# Designing a minibinder against UreE

The target is UreE from Rhodospirillales, an accessory protein that helps deliver nickel to urease. The site is a patch of β-strands and their adjoining loops.

Target sequence, possibly one domain of the protein: MTRAVALHPAGTWPRSTEAGTVTLAAADRHRRRVMLTGDDGAPFLLDLPRAQQMKDGDGLELDIGGFIRVVAAPEEVIDISCRTEAELARISWHIGNRHVPVQILPNRVLRVGMDHVLMTLLDGQGVQAWRRRAPFQPEPGAYDPHGLIDAPAPVVRRA

Starting binder, 65 residues: MAKLKFYRKMLGGLNPEETAAEVKERYARGLERYPNLSEEQREISKFLYERFLERLERREREAAQ

Structure prediction before any mutation:
């Protein structure tokens, strides 16, 4: 069984050694050990030393040499446009309270996976939100159920 | 022919069941068999070899403990 044993960030691995691709939605891109099927139909074992977030263009190093390129699958998302920093903070807090993975984009935009109930609630709050198909790459805290990424604790300061 | 196939041939098959000592010797022989590698080919060959060797050496240290 071919094994993928290391993850290399996009741009850091030789593309001429690409053996294939694997296309994965965000929910499937934070794993340590799982059977995957390459885009050519060939199975391989993901067997990383720790759970890591796999990003678009990353290379999975094979135990037999060569790389499988990770492709972030386009998926149904909601992009939420916030008018002010205060609105961005408030909406982010509500999203976090629901344990919903979120991606923070430039210009006060939040991206979440498509959820019809959430879309309805956002419409009711008067924030601008759009459905689209796009790659989704949630912020690292959303993947911490495996305990491998020790993100710095928020610094709580009194004003 | 795919560039990956060349590197696997030059490096002697990159067999994860081999010892680190066997891989070191095979890489040295591969460099002798292919003396006219381009700069890119040398960099990629060295990169693949060093990654593979590091994993084998780690596995062997862990097995000895």
């Amino acid at each position: 069984m071919t094994r993928a044993v290391a993850l290399h960030p996009a741009g850091t691995w030789p593309r001429s050694t690409e053996a294939g691709t694997v296309t994965l939605a965000a929910a499937d891109r934070h794993r340590r050990r799982v059977m995957l099927t390459g885009d050519d139909g060939a199975p391989f074992l993901l067997d990383l030393p720790r759970a890591q977030q796999m990003k678009d263009g990353d290379g999975l190093e094979l135990d037999i040499g060569g790389f499988i390129r990770v492709v972030a699958a386009p998926e149904e998302v909601i992009d939420i446009s916030c008018r002010t920093e205060a609105e961005l903070a408030r909406i982010s807090w509500h999203i976090g309270n629901r344990h919903v993975p979120v991606q923070i984009l430039p210009n006060r935009v939040l991206r979440v996976g498509m959820d019809h109930v959430l879309m309805t609630l956002l419409d009711g709050q008067g924030v601008q939100a759009w459905r689209r198909r796009a790659p989704f790459q949630p912020e690292p805290g959303a993947y911490d159920p495996h305990g491998l990424i020790d993100a710095p604790a928020p610094v709580v300061r009194r004003a | 022919m795919a560039k990956l196939k060349f590197y696997r041939k030059m490096l002697g098959g990159l067999n994860p069941e081999e010892t680190a000592a066997e891989v070191k010797e095979r890489y040295a022989r591969g460099l002798e068999r292919y003396p006219n590698l381009s700069e890119e080919q040398r960099e990629i060959s060295k990169f693949l070899y060093e990654r593979f060797l590091e994993r084998l050496e780690r596995r062997e240290r862990e097995a000895a403990q």

On the target, the strands contribute V5, A6, H8, E61, L62 and G65 to F67, while the loops supply T12 to P14, S16 to A19, D63 and I64. The binder presents mainly its first and third helices. Every structure and effect here comes from a prediction model, and no binding was measured.

Each trial alters the working design, meaning the best so far, and is compared with it.

## Trial 1: L14F+F52W

L14F+F52W underperforms the starting design in silico. Binder L14, in a loop, lies against target I64, while F52 on helix 3 only grazes target D63. Both replacements add aromatic bulk, which this loop of the target may not accommodate. The variant has no reliable placement, and the starting design stays.

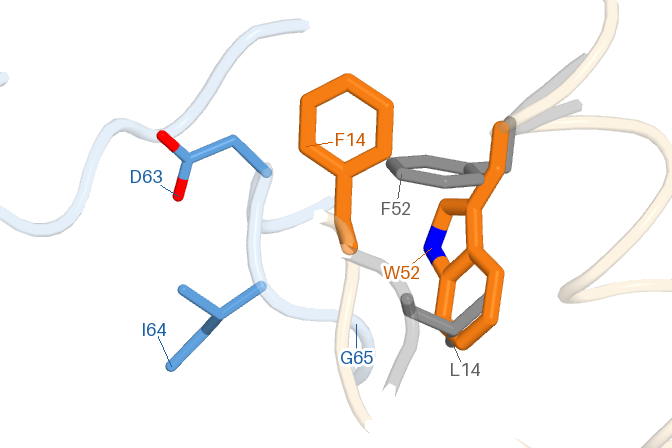
L14F+F52W beside target D63, I64 and G65, with old side chains gray, new ones orange and target residues blue. These views use one predicted model apiece and draw its polar contacts as dashes; some don't hold up in repeat predictions, and the text doesn't count them.

## Trial 2: Y7R+L14M

Y7R+L14M is predicted to be harmful. Y7 on helix 1, which brushes target S16 and T17, trades its ring for a flexible charged chain. Methionine keeps position 14 hydrophobic but lacks the branched shape that meets target I64. The model cannot settle on a complex, so either change could be responsible.

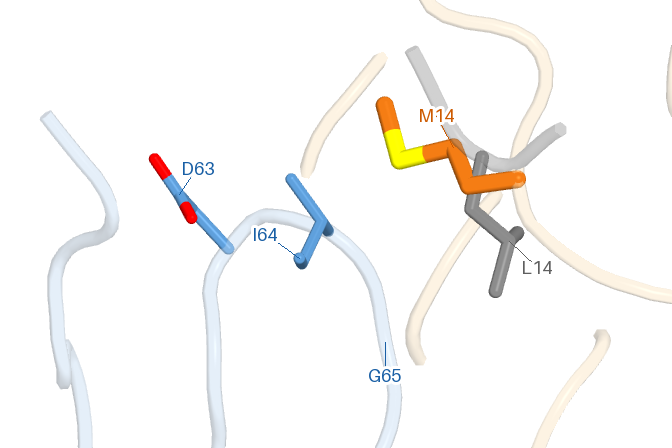
L14M near target D63, I64 and G65.

## Trial 3: L14W+R51F

With L14W+R51F, the design is expected to be a weaker binder. R51 on helix 3 rests on target H8 and forms a salt bridge with target E61. Phenylalanine cannot pair with a carboxylate, which is a plausible cost, though tryptophan also alters the packing against target I64. No dependable pose emerges.

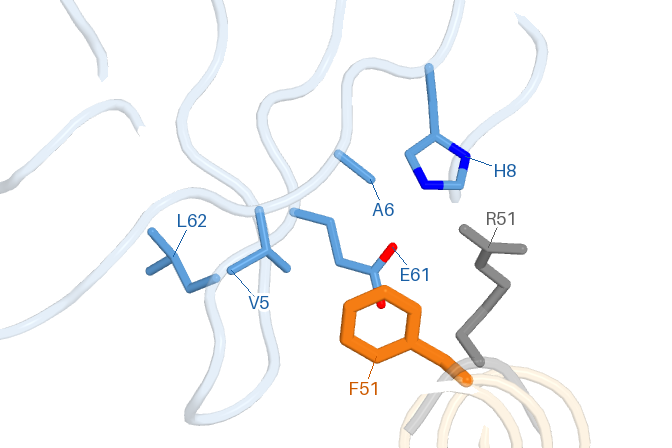
R51F, overlaid on the earlier pose, with target V5, A6, H8, E61 and L62.

## Trial 4: F52K+R55V

F52K+R55V underperforms in silico and leaves the docking uncertain. R55 on helix 3 touches target V5 and also pairs with target E61. Valine has neither the reach nor the charge for that job. Lysine at 52 might suit the nearby target D63, but evidently does not rescue the pair.

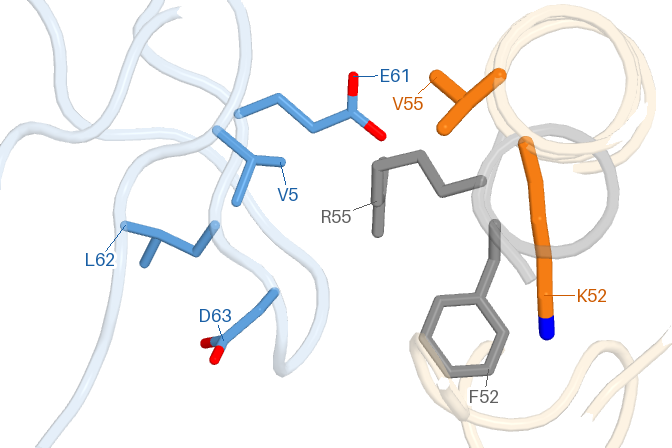
F52K+R55V with target V5, E61, L62 and D63.

## Trial 5: E40G+L48F

The prediction for E40G+L48F is a harmful one. Both sit on helix 3, where E40 skims target S16 and L48 leans on target T17. Glycine may loosen the helix, and phenylalanine may fit the leucine's space poorly. Without a trustworthy pose these remain guesses.

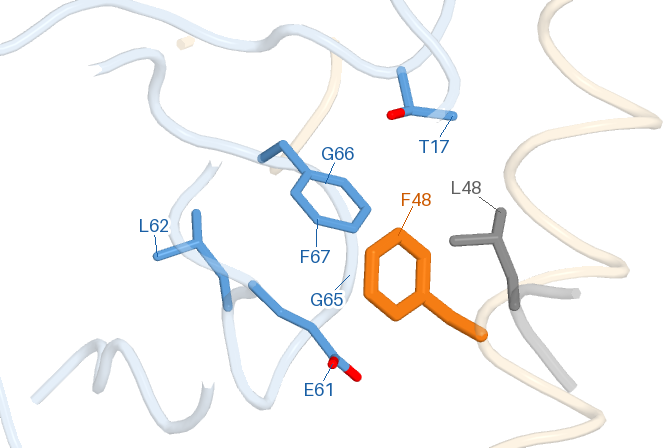
L48F among target T17, E61, L62, G65, G66 and F67.

## Trial 6: A2S+I44G

A2S+I44G outperforms the starting design in silico and becomes the working design. Position 2 has no lasting target contact before or after. On helix 3, I44 gives up its packing on target P14, and the glycine only just reaches target S16 and T17.

The gains appear elsewhere. Binder Y7 now lies against target S16 and hydrogen-bonds to it, and binder E40 also closes onto that serine, although R8 loses its packing on target I64. Removing the branched side chain may let the helices settle against the S16 loop, but I44G is not tested apart from A2S.

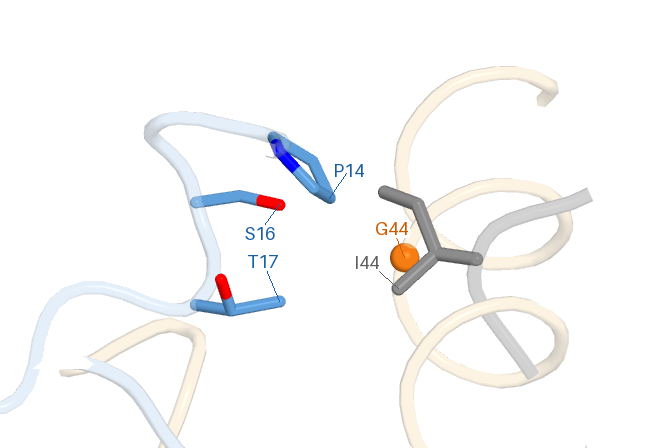
I44G beside target P14, S16 and T17.

## Trial 7: L4F+F52I

L4F+F52I is expected to make a much weaker binder than the new working design. L4 on helix 1 nestles among target T17, A19 and G66, small residues that probably favor a close fit. F52 now rests on target D63 and I64, and isoleucine lacks its flat face. The complex is no longer well defined.

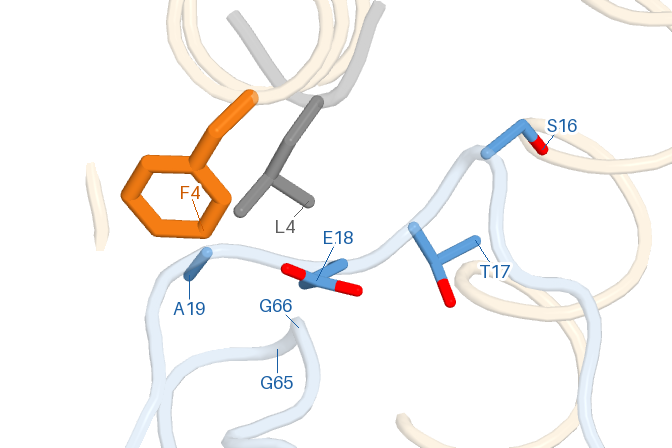
L4F with target S16 to A19, G65 and G66.

## Trial 8: F47Y+L48Y

F47Y+L48Y underperforms badly in silico. On helix 3, F47 sits in a largely aromatic cluster of target H8, W13, P14 and F67, while L48 covers target T17, G65 and F67. Hydroxyls buried here would need hydrogen-bond partners, and tyrosine is much larger than leucine. Either could explain why no convincing pose remains.

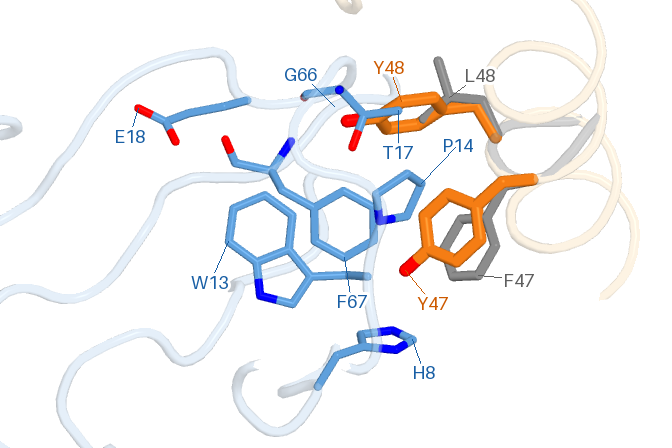
F47Y+L48Y, overlaid on the earlier pose, with target H8, W13, P14, T17, E18, G66 and F67.

## Trial 9: L4F+R51Y

L4F+R51Y is predicted to be very harmful, and the binder's position becomes uncertain. The larger ring again replaces the leucine against target T17, A19 and G66. Tyrosine at 51 could in principle hydrogen-bond to target E61, but it cannot supply arginine's charge.

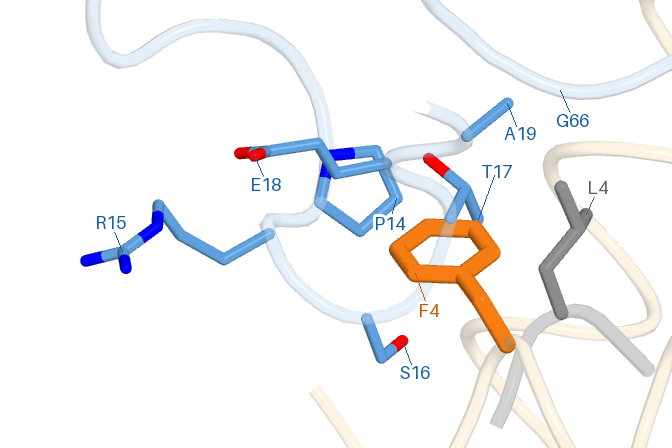
L4F, overlaid on the earlier pose, with target P14 to A19 and G66.

## Trial 10: L14Y+L48N

A far weaker binder is expected from L14Y+L48N. L14 by now only skims target I64 and G65, so it has little direct contact to lose. Asparagine at 48 puts a polar amide where leucine meets target T17, G65 and F67. That seems the likelier cost, though the poorly defined complex cannot confirm it.

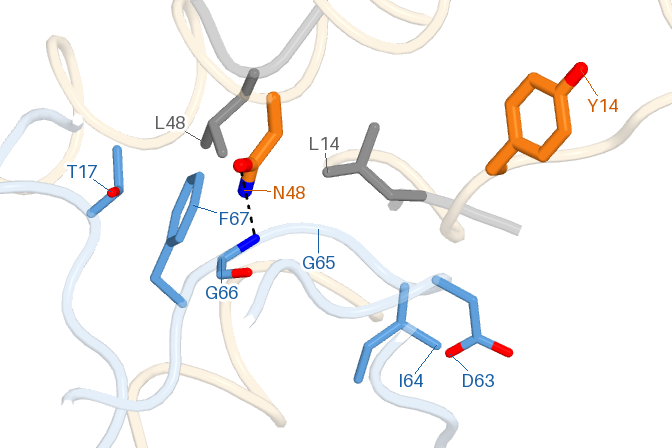
L14Y+L48N with target T17 and D63 to F67.

## Trial 11: Y7F+F47D

Y7F+F47D falls well short, underperforming heavily in silico. Phenylalanine at 7 keeps the ring that meets target S16 and T17 but drops the hydroxyl, the likely source of the hydrogen bond to S16. Aspartate at 47 brings a charge into the cluster around target W13 and F67, where shedding water should be costly. The model finds no secure docking.

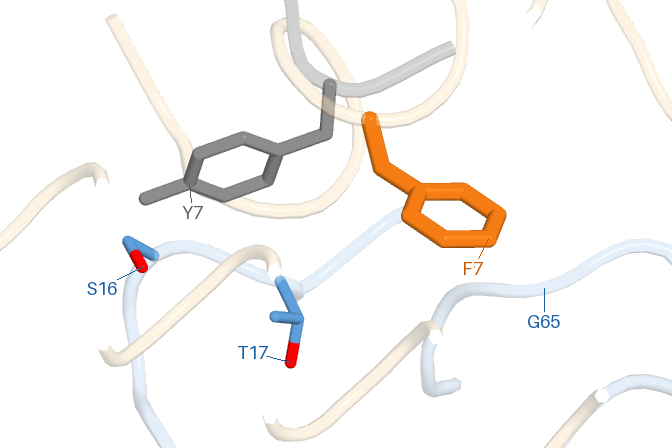
Y7F, overlaid on the earlier pose, with target S16, T17 and G65.

## Trial 12: N15R+E18L

N15R+E18L is expected to give a much stronger binder, and it is carried forward as the working design. Both positions lie in the binder loop after helix 1, and neither holds a steady target contact before or after, so their contacts do not explain the gain.

The pair may stabilize the loop, whose P16 now lies against target D63 and I64. It also makes the binder more positive, which could suit a site bearing target E61 and D63. Both ideas are inferences, and the credit cannot be divided.

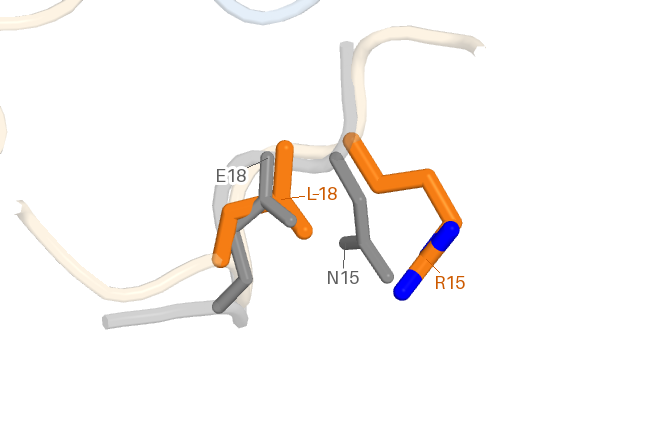
N15R+E18L, with no target residue near enough to be drawn.

## Trial 13: P16I+R55G

Against this working design, P16I+R55G is predicted to be severely harmful. Isoleucine lacks the backbone restraint of the proline that meets target D63 and I64. Glycine at 55 removes the side chain that touches target V5 and pairs with E61, and it may weaken helix 3. The pose is left unresolved.

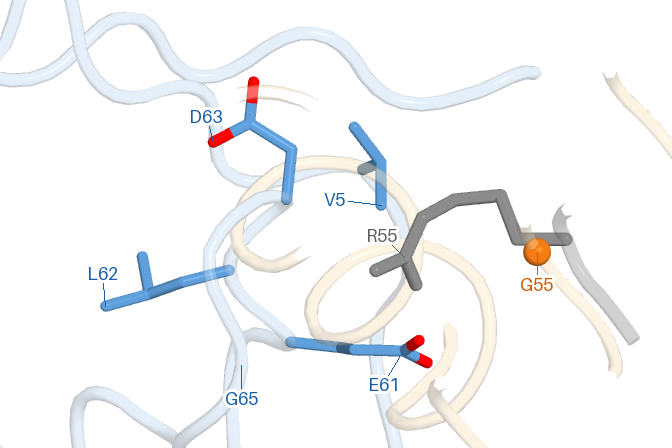
R55G, overlaid on the earlier pose, with target V5, E61, L62, D63 and G65.

## Trial 14: L4I+L48R

L4I+L48R underperforms by a wide margin in silico, with no credible placement. Isoleucine branches closer to the backbone than leucine, which could spoil the fit against target T17, A19 and G66. L48 now rests on target G65, an uncharged spot that seems ill suited to a long, charged arginine.

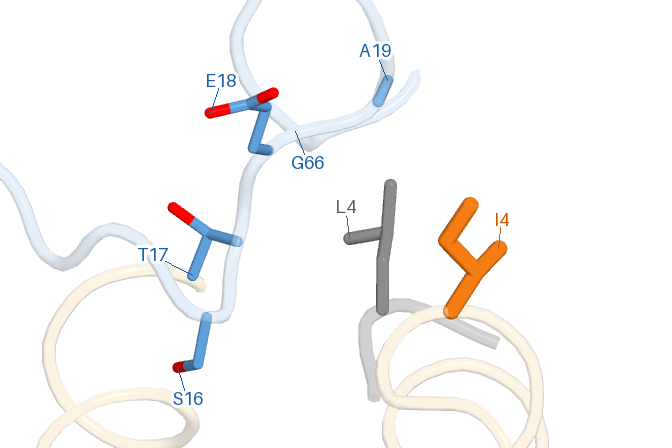
L4I with target S16 to A19 and G66.

## Trial 15: E40I+F52L

E40I+F52L is expected to be a considerably weaker binder. A hydrophobic side chain replaces the glutamate beside polar target S16. Leucine at 52 is less broad than the ring spanning target D63, I64 and G65, and may cover that turn less well. The model cannot place this variant with assurance.

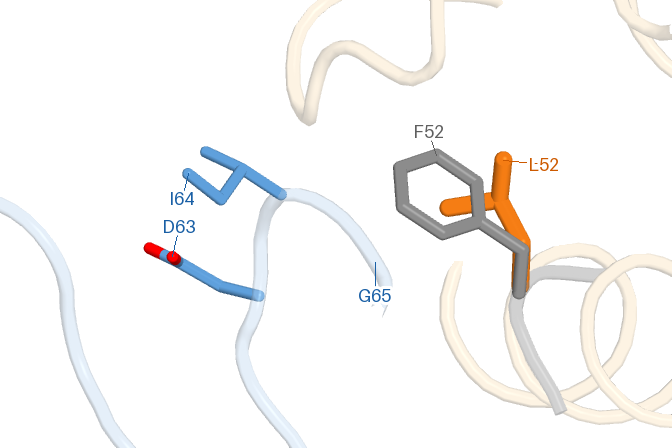
F52L beside target D63, I64 and G65.

## Trial 16: K3I+R8F

K3I+R8F is predicted to do substantial harm. On helix 1, K3 lies along target S16, while R8 is back against target I64 and hydrogen-bonds to the backbone of G65. Phenylalanine has no side-chain donor for that bond, and the pair removes positive charge. Either loss may contribute to the uncertain docking.

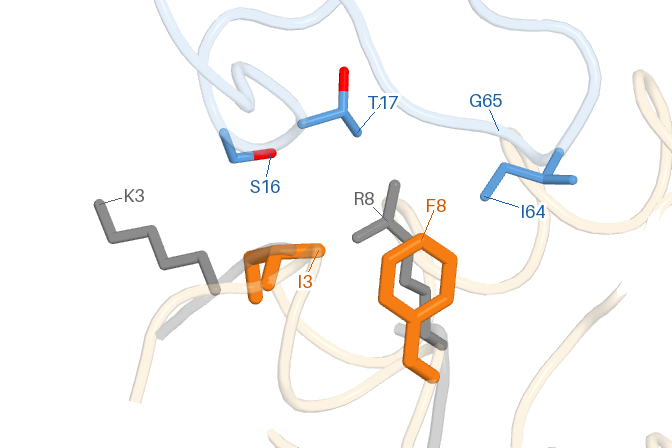
K3I+R8F with target S16, T17, I64 and G65.

## Trial 17: F47Y+R51P

In silico, F47Y+R51P underperforms sharply and gives no reliable complex. The hydroxyl returns to the ring that meets target W13, P14 and F67. Proline at 51 cannot form the salt bridge with target E61 and probably kinks helix 3, so the result says little about tyrosine alone.

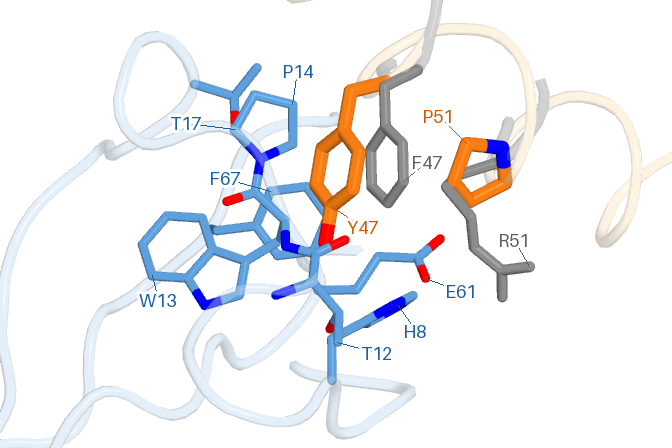
F47Y+R51P, overlaid on the earlier pose, with target H8, T12, W13, P14, T17, E61 and F67.

## Trial 18: E43A+F52Y

From E43A+F52Y, a much weaker binder is expected. Alanine at 43 on helix 3 no longer reaches target P14. Where F52 covered target D63, I64 and G65, tyrosine only grazes D63, and binder P16 loses its hold on D63 too. The interface thins at both target loops, perhaps partly because the extra hydroxyl displaces the ring.

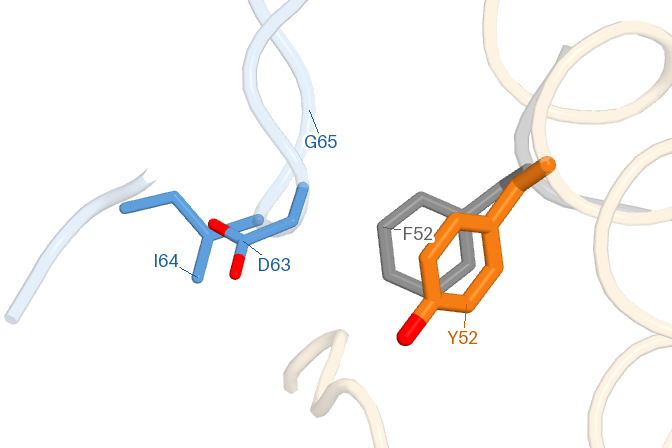
F52Y beside target D63, I64 and G65.

## The final design

The best design overall comes from trial 12 and carries A2S+N15R+E18L+I44G. It far outperforms the start in silico, and its interface is predicted with confidence.

Final sequence: MSKLKFYRKMLGGLRPELTAAEVKERYARGLERYPNLSEEQREGSKFLYERFLERLERREREAAQ

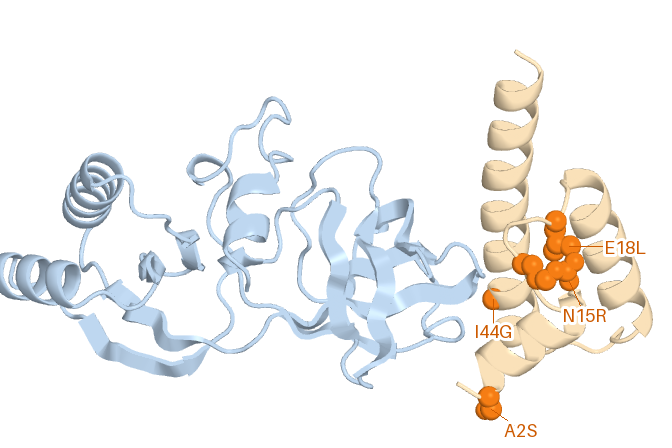
The whole final complex, with the target pale blue, the binder pale orange and side chains that differ from the start as orange spheres.

## What this target wants

Because every change comes paired with another, these preferences are inferred. On helix 3, the predictions favor phenylalanine at 47 against target W13, P14 and F67, leucine at 48 over target G65, and phenylalanine at 52 across target D63 to G65. They favor arginines at 51 and 55, both paired with target E61, with E40 and E43 reaching target S16 and P14.

On helix 1, they favor leucine at 4 among target T17, A19 and G66, tyrosine at 7 to hydrogen-bond with target S16, and arginine at 8 for the backbone of target G65. K3 also meets target S16, and the binder loop's P16 rests on target D63 and I64.

The predictions disfavor pairs of changes that remove those arginines, add hydroxyls or charge at 47 and 52, or replace the leucines at 4, 14 and 48. They favor trimming position 44 to glycine alongside A2S, and R15 with L18 in the loop, a reminder that residues outside the contact surface can matter as much as those within it.